# Residue-level effects of mutations in a computed minibinder interface with ApaG

## The Trp76 patch and its surroundings

The most distinctive residue of this site was a tryptophan on a strand of the target, the protein ApaG from Robiginitomaculaceae. It lay among isoleucine, valine and methionine side chains, forming a nonpolar patch. Elsewhere the site was more polar, with glutamates, a glutamine and an arginine. The binder was a 66-residue minibinder. All structures and effects were computed, not measured: a model predicted each complex, and the interface scores were compared.

Target sequence: MDKSENHGKSETKDGSAVPPIMPPMFEQRTGDVVVRVEPEYLAEQSSPSDGRFIWAYTVEIDNQSADDLRVTGRYWHIADSRGQVQEVRGQGVVGEKPVVKAGEQFRYTSGAPLSAPSGMMSGTYRVEPESGDAYDVEIPVFVLDSPFEGTMFN

Starting binder sequence: MENYYAVVYDDGSMDLFDADGERVEDARLLSSDDRYAVFEYDGEIYIAIRREEAEDSARYDVIPQF

Here is the predicted structure of the unmutated complex.
């Protein structure tokens, strides 16, 4: 009997034998918590001639610990290719403070509007276990790429 | 923009609503598709995620940037 190690890993249910592999672009571990981010350039929502470059990024917080974790805060550092830097600190994510149960994942999507054709993001989440002290988990450094990086046509 | 939402109509117009459900003036739709809407309000760009569909419109919930 081969050993299956995937108890409680994904919320996607699929009885199929060959699911598509969805590679995360970026990933960072802090102890038993893994943060994964997949950015996507939204060409249909962008207008390079107007200086509008839009990404969505999907975050997965994979709680491989034995504790339920509440996500209570976030910090982002955003640098763009024109040298501008923003920092964001907020409560929770996407307007809520989700609880990621032990062995489960939480996914959400947020937006990244830039006035430059590329950028770079990093940061932390603050998590609170059901018992014990809050701690920070690292968000991977990830790149916001577009087909227009380094190009200014207009 | 916590708890604001946009309703995008099939004719390409939009309404923006605040957390109390009151219409907010001067929002301008820039683009939308089956997943996202992007609009301008008060000189800033906002992104919203599609949540609900109706026959003539779709609701998009405004999300925080970053």
């Amino acid at each position: 009997m081969d050993k299956s190690e995937n108890h409680g890993k994904s919320e996607t249910k699929d009885g199929s034998a060959v699911p598509p592999i969805m590679p995360p672009m970026f990933e960072q571990r802090t102890g038993d918590v893994v943060v994964r981010v997949e950015p996507e350039y939204l060409a249909e929502q962008s207008s390079p001639s107007d200086g509008r470059f839009i990404w969505a990024y999907t975050v997965e917080i994979d709680n491989q610990s034995a504790d339920d974790l509440r996500v209570t805060g976030r910090y982002w550092h955003i640098a763009d290719s024109r040298g501008q830097v923003q920092e964001v600190r907020g409560q929770g994510v996407v307007g809520e403070k989700p609880v990621v149960k032990a062995g489960e994942q939480f996914r959400y999507t947020s937006g990244a509007p830039l006035s430059a054709p590329s950028g770079m993001m990093s940061g932390t989440y603050r998590v609170e276990p059901e018992s014990g002290d809050a701690y920070d988990v690292e968000i991977p450094v990830f790149v916001l790429d577009s087909p227009f990086e380094g190009t200014m046509f207009n | 923009m916590e708890n604001y939402y946009a309703v995008v109509y099939d004719d390409g117009s939009m309404d923006l609503f605040d957390a109390d459900g009151e219409r907010v003036e001067d929002a301008r739709l820039l683009s939308s598709d089956d997943r996202y809407a992007v609009f301008e309000y008060d000189g800033e760009i906002y992104i919203a995620i599609r949540r609900e569909e109706a026959e003539d419109s779709a609701r998009y919930d405004v999300i925080p940037q970053f």

The tryptophan was target Trp76. In the starting design, binder Phe66, the C-terminal residue, covered it together with Ile78, Val88, Ala112, Pro113 and Met121 of the target. Binder strands 3 to 5 and the loops between them met the rest of the site. Leu30 and Ile45 sat against target Arg52, Ser31 and Asp33 faced Gln45, and Arg35 formed a salt bridge with Glu40.

## Strand 3 and its loop beside Glu44 and Gln45

The first mutant was Leu30→Asn/Asp33→Asn. It scored far below the working design, which stayed unchanged. Leu30, on strand 3, had covered target Arg52, and Asn30 made only slight contact there. In the following loop, Asp33 had bonded to Gln45 despite lying near the like-charged Glu44; Asn33 hydrogen-bonded to Glu44 instead. Binder Ile47 also lost Pro113. The drop may reflect the loss of nonpolar cover on Arg52, though the two mutations were not separated.

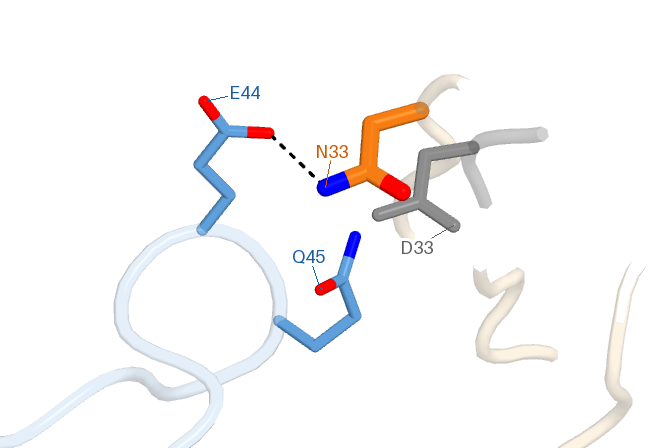
Close-up of Asp33→Asn beside target Glu44 and Gln45, with the old side chain gray, the new one orange and the target's residues blue. These views use one predicted model apiece and draw its polar contacts as dashes; the discussion ignores those that don't recur across predictions.

The next mutant, Leu30→Asn/Ser31→Leu, was strongly disfavored by the calculation and was not kept. Ser31, on strand 3, had rested against target Gln45, whereas Leu31 lay against Glu44. Asn30 again had little hold on Arg52. A greasy leucine is probably a poor partner for a charged glutamate, but the shared loss at position 30 could equally have contributed.

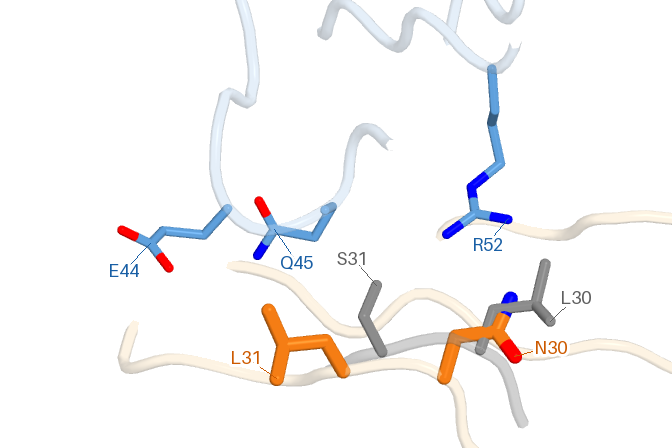
Close-up of Ser31→Leu and Leu30→Asn near target Glu44, Gln45 and Arg52.

## The C-terminus over Trp76

Ser31→Thr/Tyr36→Met/Ile45→Met/Phe66→Ala was then tested. By the model, this mutant was far less likely to bind, and the starting design remained the working design. Tyr36 had touched target Leu42, Ala56 and Thr109, while Phe66 had covered the Trp76 patch and made backbone hydrogen bonds to Arg74 and Gly111. None of the four new residues was placed reliably against the target. Alanine offers far less nonpolar surface than phenylalanine, a plausible but unisolated cause.

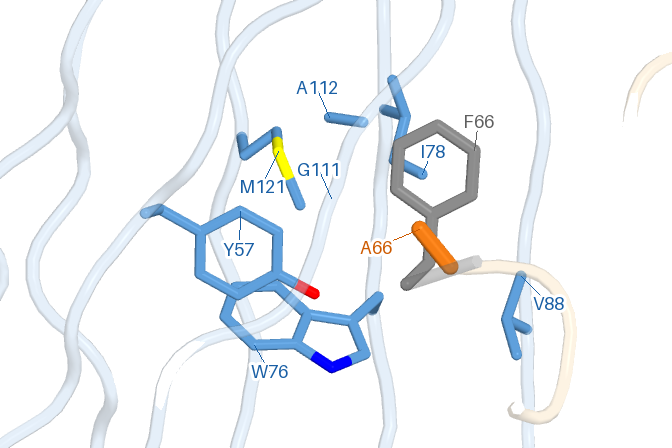
Close-up of Phe66→Ala near target Trp76, Ile78, Val88 and Met121.

Asn3→Gly/Phe66→Pro was favored by the calculation, and both mutations entered the working design. Position 3 had no steady target contact before or after. At the C-terminus, Pro66 gave up the backbone hydrogen bonds of Phe66 but stayed against Trp76, Ile78 and Met121 and reached Tyr57. Pro64 also settled against Ser110. Proline may have suited the patch as a smaller side chain that is still nonpolar, although the pair was not tested apart.

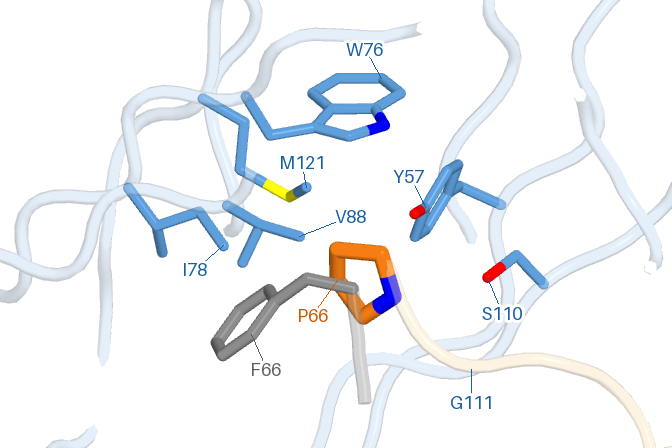
Close-up of Phe66→Pro near target Tyr57, Trp76, Ile78 and Met121.

## The charged loop, strand 3 and the C-terminus

Arg35→Pro/Arg51→Glu scored far below the new working design and was dropped. Arg35, in the loop after strand 3, had formed the salt bridge with target Glu40; Pro35 had no steady partner. Arg51, on strand 5, had only grazed Glu5, and Glu51 lost even that. Ser31 and Asp33 also lost their earlier hydrogen bonds to Gln45, though the backbone of Asp33 formed a new one. An uncharged proline cannot replace the ion pair, which probably mattered.

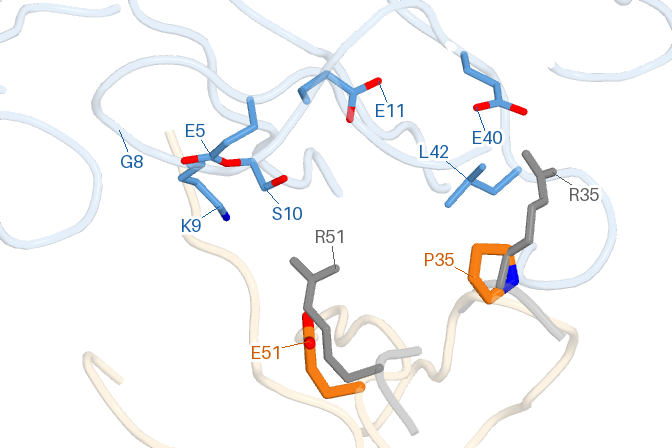
Close-up of Arg35→Pro and Arg51→Glu, with target Glu5, Glu40 and Leu42 among the residues drawn.

With Ile47→Tyr/Pro66→Asp, the model again judged binding far less likely, and neither mutation was retained. Ile47, on strand 5, had touched target Ile54, Gly111 and Pro113, and Pro66 had covered the Trp76 patch. Neither replacement had a reliable position at the interface. A charged aspartate likely fits poorly against nonpolar side chains, but the effect of Tyr47 was not separated from it.

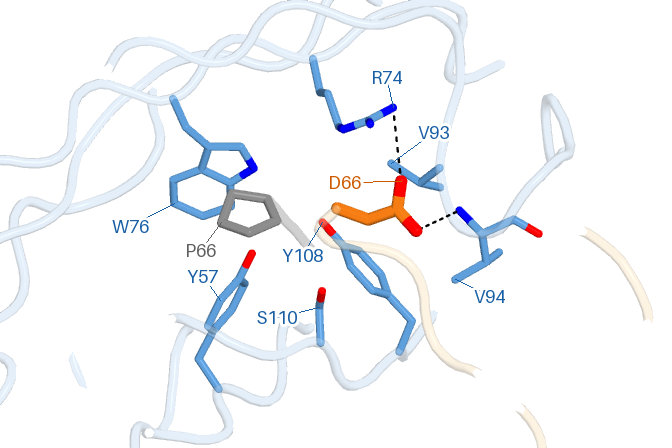
Close-up of Pro66→Asp near target Tyr57, Arg74 and Trp76.

Ser32→Glu/Arg35→Glu was disfavored by the calculation, so the working design stood. Residue 32, on strand 3, made slight contact with target Gln45 in both versions. At position 35, the salt bridge to Glu40 gave way to two negative charges close together. Their repulsion is the likeliest reason for the drop.

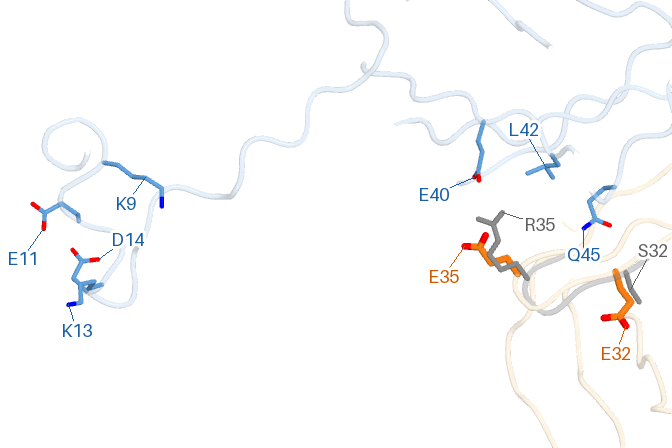
Close-up of Arg35→Glu and Ser32→Glu near target Glu40 and Gln45.

Ser31→Asn/Asp34→Asn also scored below the working design and was set aside. Ser31 had contacted and hydrogen-bonded to target Gln45; the side chain of Asn31 bonded to the backbone of Glu44 instead. Tyr36 gained a backbone hydrogen bond to Gln45, and Asp33 no longer sat close to Glu44. Residue 34, in the loop, had no steady contact either way. These exchanges did not clearly explain the result.

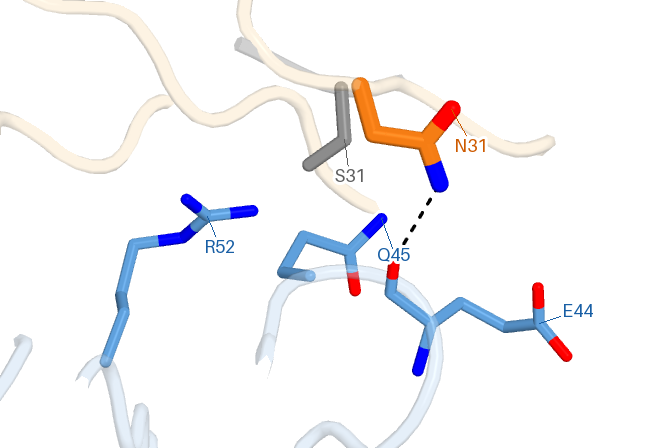
Close-up of Ser31→Asn near target Glu44, Gln45 and Arg52.

## The tail beside Thr109 and Ser110

Next came Glu2→Leu/Ile45→Glu/Ile63→Leu/Gln65→Arg. This mutant was less likely to bind, by the model, and was not adopted. Near the N-terminus, Leu2 kept the contact of Glu2 with target Gly95. In the C-terminal tail, Leu63 held Thr109 and Ser110 as Ile63 had. On strand 5, Glu45 stayed on Arg52 but lost Pro113, and Arg65 contacted Pro113 only lightly where Gln65 had rested on it. A charged glutamate is less suited than isoleucine to a proline, which may explain part of the drop.

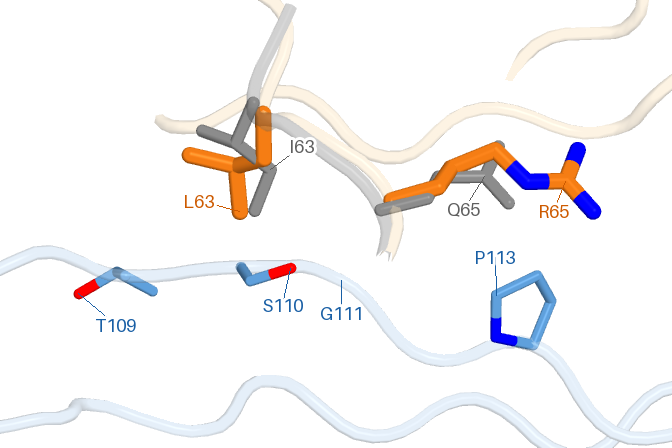
Close-up of Ile63→Leu and Gln65→Arg near target Thr109, Ser110, Gly111 and Pro113.

Ile49→Val/Ile63→Leu scored level with the working design, which was left as it was. Residue 49, on strand 5, lost a slight contact with target Glu5, while Leu63 again held Thr109 and Ser110. Pro66 gained a backbone hydrogen bond to Arg74 but lost Tyr57, and Gln65 lost Pro113. Both substitutions exchanged one nonpolar side chain for another, consistent with the lack of change.

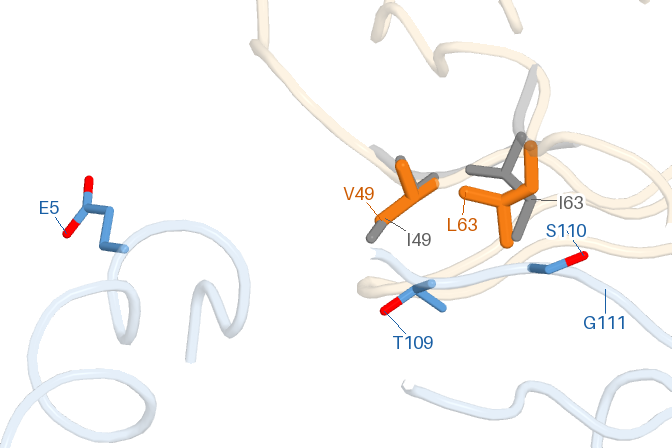
Close-up of Ile63→Leu and Ile49→Val near target Glu5, Thr109 and Ser110.

## Larger side chains at the C-terminus

Leu30→Phe/Asp34→Ser/Arg51→Gln/Pro66→Leu was strongly disfavored by the calculation and left the working design intact. Leu30 had covered target Arg52, and Pro66 had covered the Trp76 patch. The model placed none of the four replacements dependably, so the predicted contacts could not show which mutation was responsible.

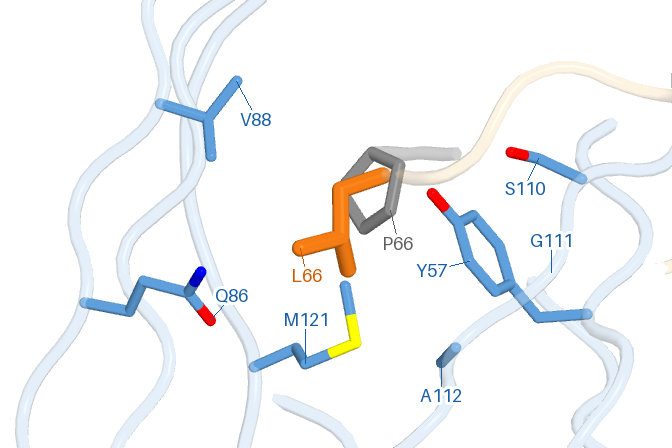
Close-up of Pro66→Leu near target Tyr57, Val88 and Met121.

Ile47→Val/Ile49→Val/Ser57→Ala/Pro66→Tyr scored far below the working design and was rejected. Tyr66 nevertheless looked well engaged: it touched target Ile78, Val88, Ala112, Pro113 and Met121, and made backbone hydrogen bonds to Arg74, Trp76 and Gly111. Its side chain also bonded to the backbone of Pro113. Val47 kept Gly111 but lost Ile54 and Pro113, and Pro64 lost Ser110. Residue 57, on strand 6, had no steady contact in either form. The contacts did not account for so large a drop.

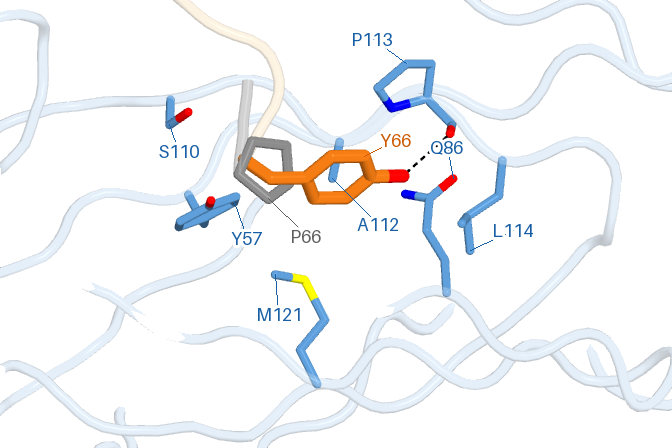
Close-up of Pro66→Tyr near target Tyr57, Ala112, Pro113 and Met121.

Ile63→Ser/Pro66→Trp fared worse than the working design, by the model, and was discarded. Trp66 spread over target Trp76, Ile78, Val88 and Met121 and made several backbone hydrogen bonds. Ser63 exchanged the nonpolar contacts of Ile63 with Thr109 and Ser110 for a side-chain hydrogen bond to the backbone of Gly111. Pro64 lost contact with Ser110 and its backbone bond to Gly111. The bulk of tryptophan may have disturbed the neighboring tail, but Ser63 could also have done so.

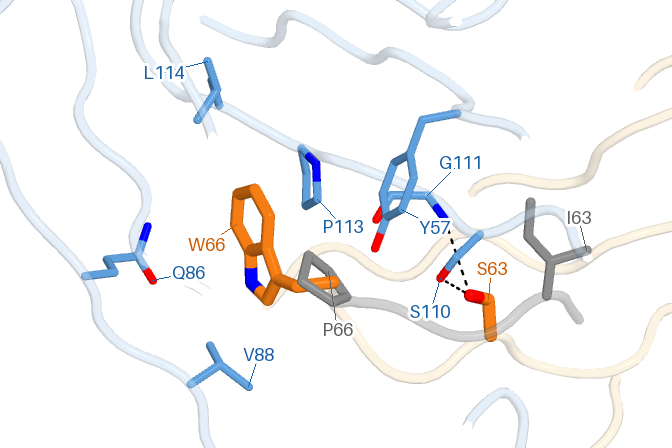
Close-up of Pro66→Trp and Ile63→Ser near target Tyr57, Val88, Gly111 and Pro113.

## Strand 5, the N-terminus and the tail

Ile47→Val/Pro64→Leu was disfavored by the calculation and not carried forward. Val47 kept only Gly111 of the target residues that Ile47 had touched. Pro64, in the tail, had rested on Val94 and Ser110 and made backbone hydrogen bonds to Ser110 and Gly111; Leu64 retained only the bond to Ser110. The lost tail contacts offer a likely reason, with the part played by Val47 unresolved.

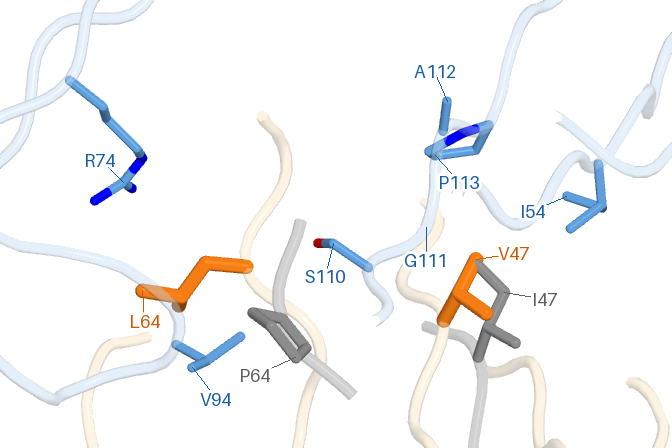
Close-up of Pro64→Leu and Ile47→Val near target Ile54, Val94, Ser110 and Gly111.

For Asp34→Gln/Arg35→Tyr/Ile45→Val/Arg51→Leu, the score lay far below that of the working design, which was kept. Val45 still touched target Arg52 and Pro113, and Gln34 had no steady contact, like Asp34 before it. Tyr35, however, lost the salt bridge to Glu40, and Leu51 lost the light touch on Glu5. Neutral tyrosine cannot supply the positive charge of arginine, a probable contributor.

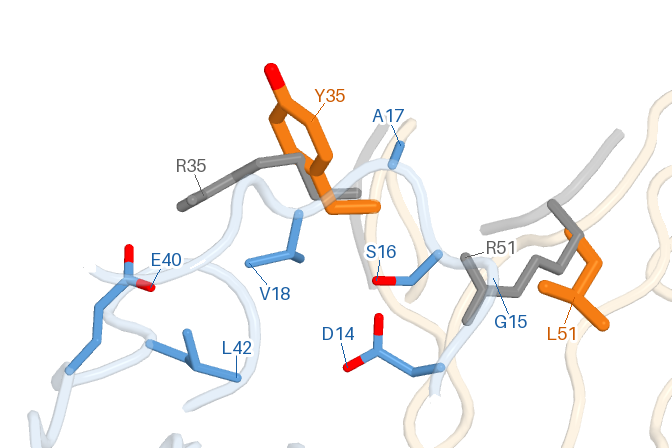
Close-up of Arg35→Tyr and Arg51→Leu near target Asp14, Glu40 and Leu42.

Glu2→Phe/Ile47→Val scored above the working design, and both mutations were carried forward. Phe2 rested on target Gly95, as Glu2 had. Val47 kept Gly111 but gave up Ile54 and Pro113, and Gln65 lost its firm contact with Pro113. The listed contacts therefore did not explain the gain, and neither mutation could be credited alone.

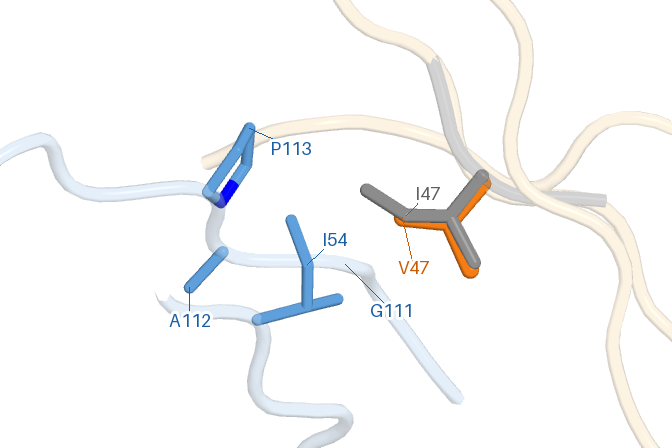
Close-up of Ile47→Val near target Ile54, Gly111 and Pro113.

Val38→Ala/Ile63→Leu/Pro64→Glu/Gln65→Asn was favored by the calculation over that design, and all four mutations were adopted. On strand 4, Ala38 kept target Gln45 but lost Ile54. Leu63 kept Thr109 and Ser110, and Glu64 retained Val94 and both backbone hydrogen bonds. Asn65 rested on Pro113, which Gln65 had only brushed. Elsewhere, Phe2 reached Glu96, and Ser31 bonded to the backbone of Glu44 while Asp33 lost its bond to Gln45. With gains and losses mixed, the cause remained open.

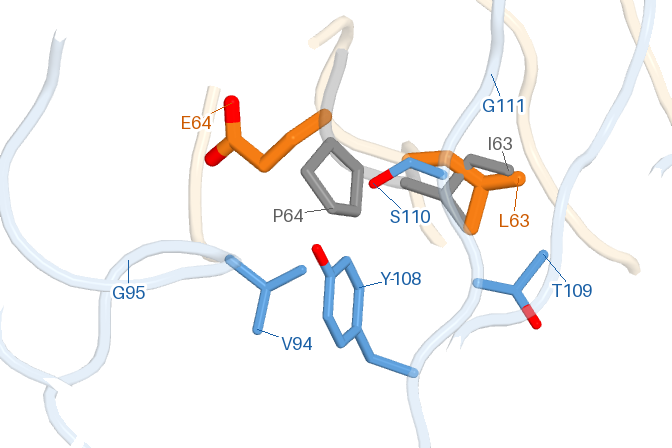
Close-up of Pro64→Glu and Ile63→Leu near target Val94, Thr109, Ser110 and Gly111.

## The complete interface

This last mutant was the best design overall, and the calculation favored it strongly over the starting design.

Final binder sequence: MFGYYAVVYDDGSMDLFDADGERVEDARLLSSDDRYAAFEYDGEIYVAIRREEAEDSARYDVLENP

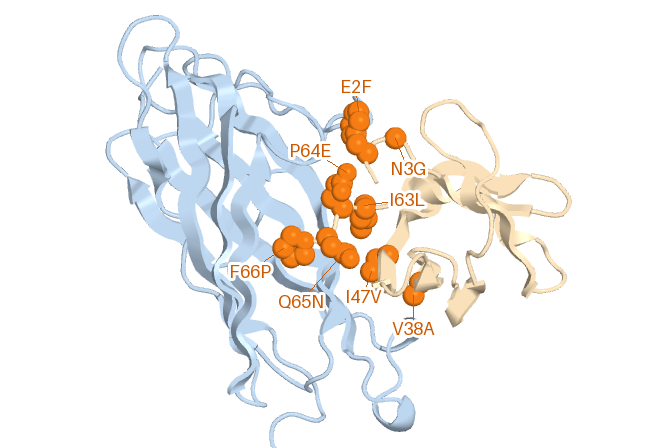
The whole final complex, with the target pale blue, the binder pale orange and the side chains that differ from the start shown as orange spheres.

## What this target wants from a binder

The predictions favored a compact, nonpolar C-terminal residue over target Trp76, Ile78 and Met121. Proline served best at position 66. Alanine, aspartate, leucine, tyrosine and tryptophan all appeared in mutants that lost, though always with other mutations. Extra contacts there did not guarantee a better score.

Position 35 called for arginine opposite Glu40: proline, glutamate and tyrosine each lost the salt bridge and scored lower, again in company. Arg51 was also best left alone, and in the final model it paired with Asp14.

Leucine at 30 and isoleucine at 45 suited Arg52, and every mutant that changed either scored lower. Serine at 31 was likewise never improved upon beside Glu44 and Gln45.

Positions 47 and 63 accepted modest nonpolar exchanges, with valine and leucine in the final design. In the tail, Glu64 and Asn65 kept useful contacts with Val94, Ser110, Gly111 and Pro113, while Phe2 covered Gly95 and Glu96. These changes arrived in groups, so their separate value is uncertain. The predictions advise against placing acid on the Trp76 patch or facing Glu40, and against removing nonpolar cover from Arg52.